A lone tryptophan, set in a loop near strands rich in glutamate, marked the binding site on the target, [ribosomal protein bS18]-alanine N-acetyltransferase. All structures and binding effects described here were computed, and none was measured.

The target sequence was: MGRDDVTHGIRLATATDVGAILELEHSSPAAAHWKQADYERAITQPERLVLVAERQSKLVGFLVASTATAEWELENIAVSAMAKRQGIGRTLLLALIDSARKAKATEIRQEIRASNTAAQKLGLSLGFLDEGRRPNYYQNPTEDALLFKYLPSKG

The starting minibinder, 72 residues long, was: NKILRAILKILFNIISPLRKRLIKLQGRVEELGEGEDTAADRIEIAIIKAILKPIDKAYRPIYRKVDRPPRN

The binder's first helix lay across target Ala68 to Ala70 and reached Lys104. Its second helix and tail loop brought arginines toward target Glu71, Glu73 and Glu111.

The first design combined Asp56Ser and Arg60Lys in the second helix and was predicted to strengthen binding. Ser56 still rested on target Thr69. Lys60 kept the salt bridge to target Glu73, traded the one to Glu71 for a backbone hydrogen bond, and escaped the like charge of Arg109. Less repulsion may have helped, though neither mutation was tested alone. Both were carried forward.

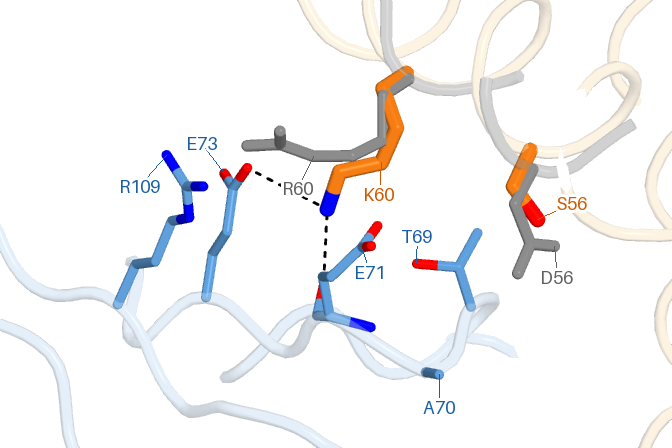
Arg60Lys and Asp56Ser, with old side chains in gray, new ones in orange, and target residues including Thr69, Glu71, Glu73 and Arg109 in blue. Here and below, any dashes link polar atoms that lie close in one sampled model; the text goes by what most predictions agree on, which may be fewer bonds.

Adding Arg19Glu, Arg64Pro and Arg68His was strongly disfavored by the calculation. Binder Arg19 had hydrogen-bonded to the backbone of target Ala103, while Arg64 and Arg68 had paired with target glutamates. The variant could not be placed reliably, perhaps because it shed positive charge and put proline in a helix.

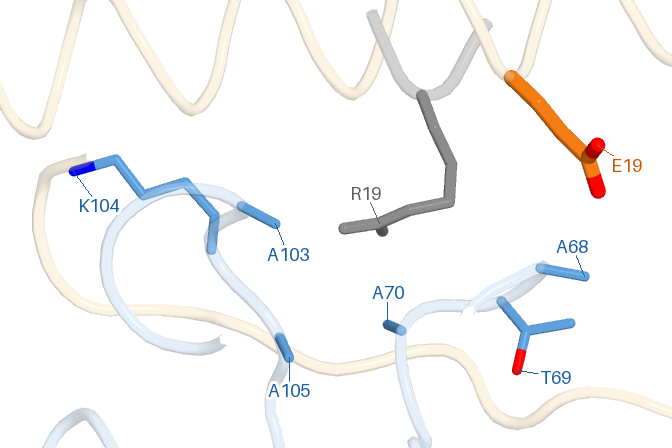
Arg19Glu, overlaid on the earlier design's pose, near target Thr69, Ala70 and Ala103.

With Arg19Leu, Ser56Lys and Tyr59Ile, the next design was expected to be a much weaker binder. The original side chains had together covered target Ala68 to Ala70. No trustworthy arrangement emerged for their replacements, so the damage could not be assigned.

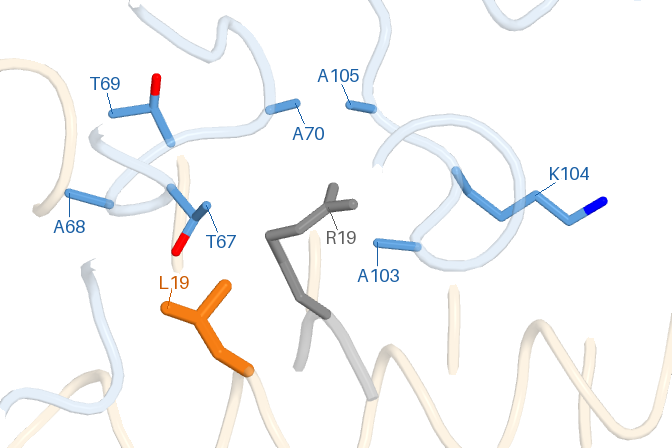
Arg19Leu beside target Thr69, Ala70 and Ala103.

Ser16Ala, Ile23Val and Ile48Leu were computed to be favorable and joined the best design so far. Val23, in the first helix, leaned on target Ala103 and Lys104 as isoleucine had, and the other positions made no lasting target contact before or after. The contacts did not explain the gain, although alanine generally suits a helix better than serine.

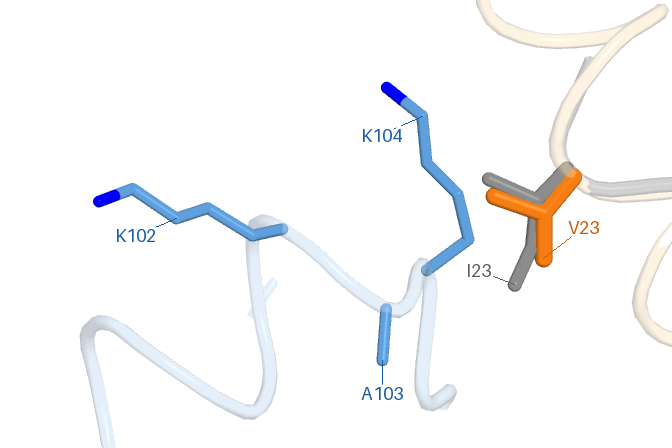
Ile23Val beside target Lys102, Ala103 and Lys104.

On its own, Arg19Val was predicted to weaken binding greatly. Arginine had stretched from the first helix across target Thr69 and Ala70 to hydrogen-bond with the Ala103 backbone. Valine only grazed target Ala68, and binder Val23 lost touch with Ala103. The position seemed to need reach and a hydrogen-bond donor, and valine offers neither.

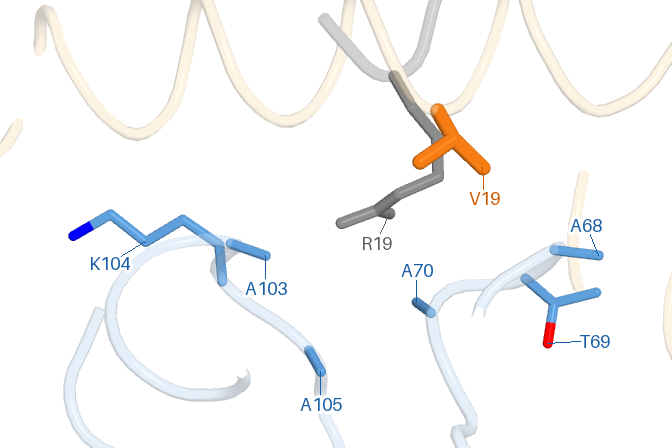
Arg19Val with target Ala68, Thr69, Ala70 and Ala103.

Pro61Lys was expected to enhance affinity, and it was kept. Neither residue made steady contact with the target, but removing proline plausibly let the second helix form more regularly. Nearby, binder Tyr59 settled onto target Thr69 and binder Lys60 onto Glu73, while binder Val23 and Tyr63 let go of target Ala103 and Arg48, respectively.

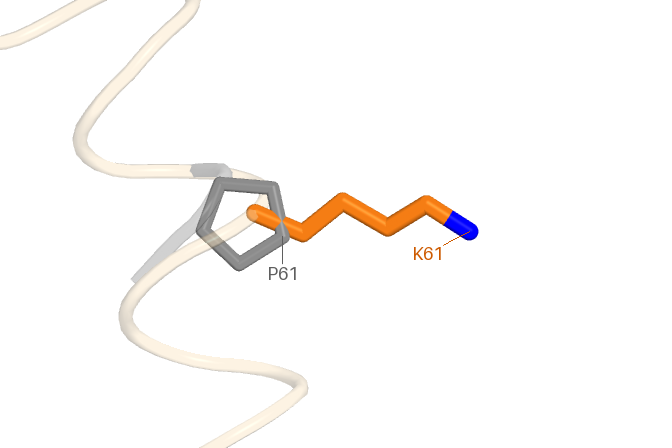
Pro61Lys, with no target residue close enough to be drawn.

The calculation strongly disfavored the combination of Tyr59Asn, Tyr63Arg and Arg71Lys. Asn59 hardly reached target Ala68 and Thr69, which the ring had covered. Arg63 gained a salt bridge to target Glu73 but approached the like charge of Arg48. In the tail, Lys71 stayed paired with target Glu111 but not Glu73. Lost aromatic packing was one plausible cost.

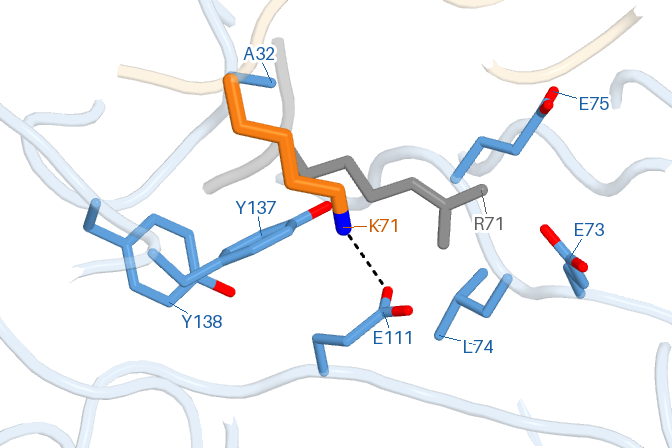
Arg71Lys among target Glu73, Glu111, Tyr137 and Tyr138.

Ile15Leu, Val23Ile and Lys60Tyr were together expected to reduce affinity sharply. The conservative swaps left their contacts unchanged. Tyr60, however, lay against target Arg109, abandoning lysine's salt bridge to Glu73 and its hydrogen bond to the Glu71 backbone. That made it the likeliest cause, though it was not isolated.

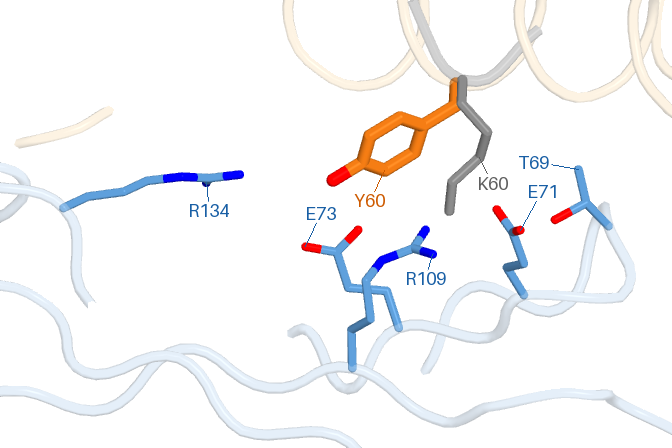
Lys60Tyr near target Glu71, Glu73 and Arg109.

A design with Gly27Ala, Glu30Arg and Arg71Trp was computed to be unfavorable. Reversing the charge at binder position 30 replaced a salt bridge to target Lys104 with likely repulsion, and Ala27 made no steady contact. Trp71 left the target glutamates for Ala32 and Tyr138, so charge pairing suffered at both ends of the interface.

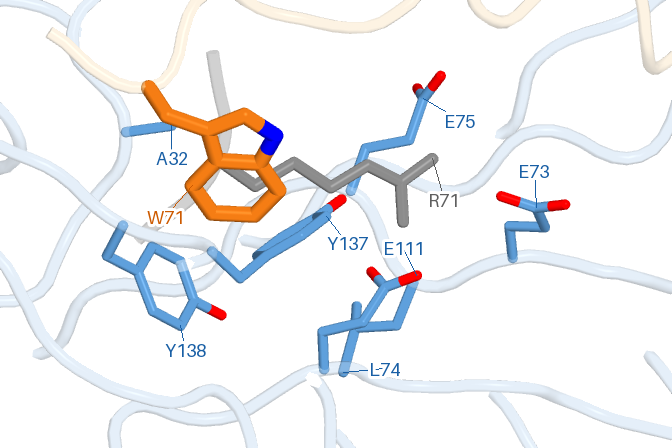
Arg71Trp with target Ala32, Glu73, Glu111 and Tyr138.

Phe12Ile, Arg68Tyr and Arg71Tyr were predicted to weaken binding. In the first helix, Ile12 lost the ring's contact with target Pro46. Tyr68 held target Glu73 through a hydrogen bond instead of a salt bridge, and Tyr71 moved to target Tyr138. Neutral rings may have suited this acidic patch less well, or the smaller Ile12 may have mattered.

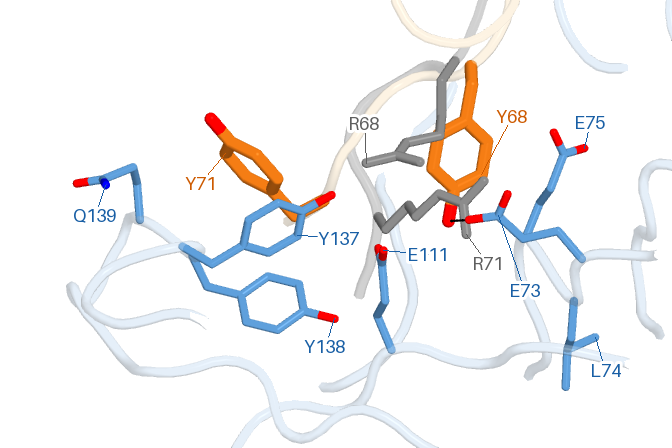
Arg71Tyr and Arg68Tyr near target Glu73, Glu111 and Tyr138.

Combining Val23Trp, Tyr63His and Arg71Asn gave what was expected to be a far weaker binder. Trp23 gained a hydrogen bond to the backbone of target Lys102, and His63 bonded to target Arg48 and Glu75. These apparently did not offset the losses, which included Tyr63's packing, Arg71's salt bridges and binder Arg19's bond to target Ala103.

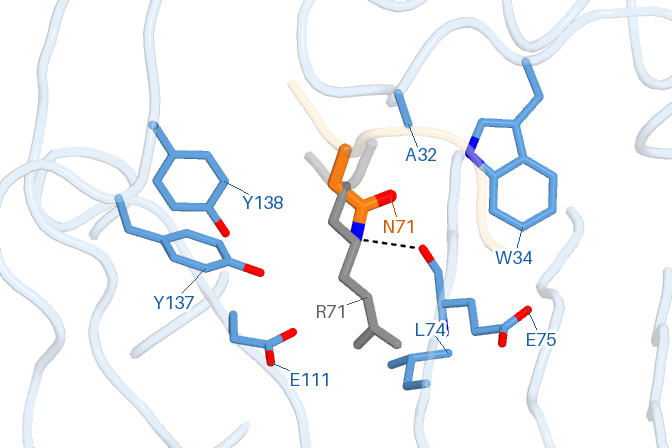
Arg71Asn beside target Ala32, Glu75 and Glu111.

Arg71Lys alone was predicted to leave binding about the same, and arginine stayed. Lysine rested on target Tyr137, giving up the salt bridges to Glu73 and Glu111 and the hydrogen bond to the Leu74 backbone. Those contacts therefore seemed dispensable, at least with the positive charge retained. This also pointed to the tyrosine replacements in the earlier design containing Arg71Lys.

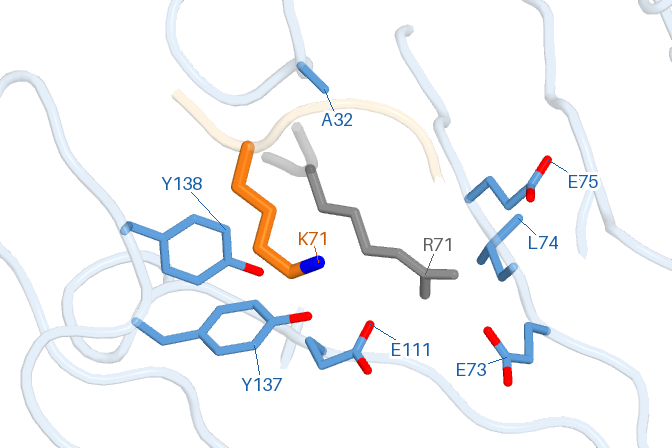
Arg71Lys with target Glu73, Leu74, Glu111 and Tyr137.

Phe12Leu with Asn72Trp was disfavored by the calculation. Leu12 kept contact with target Glu47 but lost Pro46 and Ala68, suggesting that a ring spanned this surface better. At the binder's terminus, Trp72 merely brushed target Arg113 and Gln139, and the backbone hydrogen bond to Arg113 disappeared. Either loss could have been responsible.

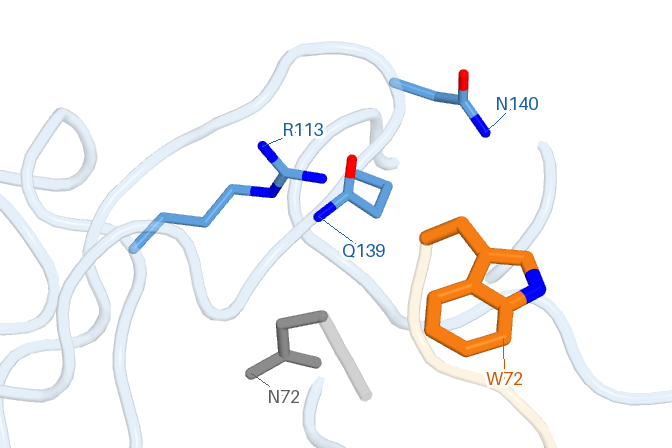
Asn72Trp near target Arg113, Gln139 and Asn140, with the old binder overlaid on the new pose.

Lys9His, Arg19Trp and Lys60Asn were computed to be highly unfavorable. Binder position 9 had little contact to lose. Trp19 preserved the hydrogen bond to target Ala103 but shifted its packing from Thr69 to Lys104. The short, neutral Asn60 bonded only to target Thr69, so losing the Glu73 salt bridge may again have contributed.

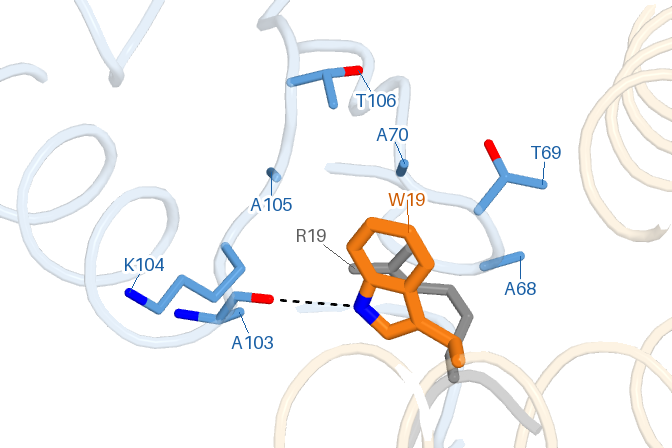
Arg19Trp among target Thr69, Ala70, Ala103 and Lys104.

Pairing Tyr63Arg with Arg64Gly was expected to reduce affinity. Arg63 formed salt bridges with target Glu73 and Glu75, but it sat near target Arg48 and lacked tyrosine's packing against Ser66. Gly64 surrendered a salt bridge to target Glu73 and may also have loosened the helix.

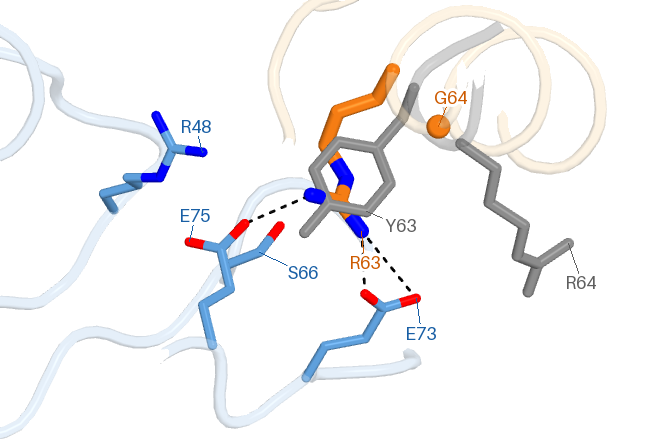
Tyr63Arg and Arg64Gly with target Arg48, Ser66, Glu73 and Glu75.

In the tail, Pro70Phe was computed to be roughly neutral and was not adopted. A backbone hydrogen bond to target Trp34 gave way to ring packing against target Glu75, apparently an even exchange.

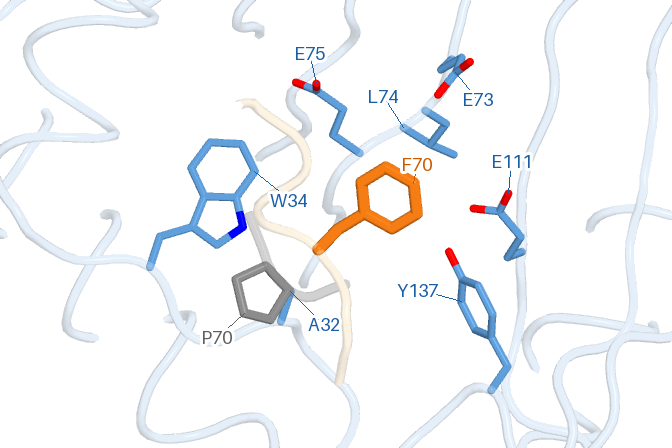
Pro70Phe near target Trp34 and Glu75.

Glu30Asp left the expected affinity essentially unchanged, so glutamate remained. The shorter side chain still formed the salt bridge to target Lys104, suggesting that charge mattered more than length there.

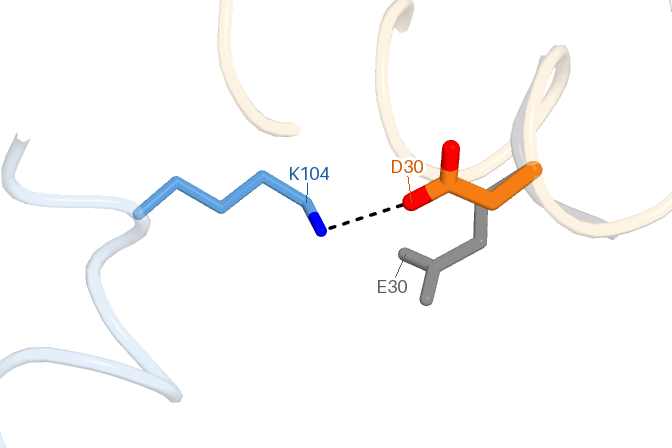
Glu30Asp beside target Lys104.

The best design overall carried Ser16Ala, Ile23Val, Ile48Leu, Asp56Ser, Arg60Lys and Pro61Lys. It was predicted to bind far more strongly than the starting design, with a confidently modelled interface.

Its sequence was: NKILRAILKILFNIIAPLRKRLVKLQGRVEELGEGEDTAADRIEIAILKAILKPISKAYKKIYRKVDRPPRN

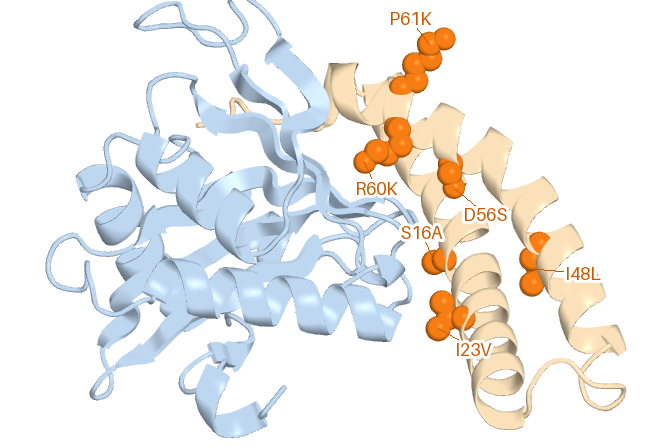
The final complex, with the target in pale blue, the binder in pale orange and side chains that differ from the start as orange spheres.

On the binder's first helix, the predictions most clearly favored arginine at 19, long enough to cross target Thr69 and Ala70 and bond to the Ala103 backbone. With less certainty, they favored phenylalanine at 12 against target Pro46 and Ala68, and either acidic residue at 30 facing target Lys104. On the second helix, they favored replacing proline at 61 with lysine. Combined mutations also supported tyrosines at 59 and 63 for packing, and Lys60 and Arg64 for pairing with target Glu73.

In the binder's tail, the favored designs kept positive residues at 68 and 71 near the target glutamates, although lysine at 71 and phenylalanine at 70 were tolerated. The predictions argued against a short hydrophobic residue at 19, and against combinations that stripped aromatic packing, removed positive charge near target Glu73, or added it beside target Arg48 or Lys104.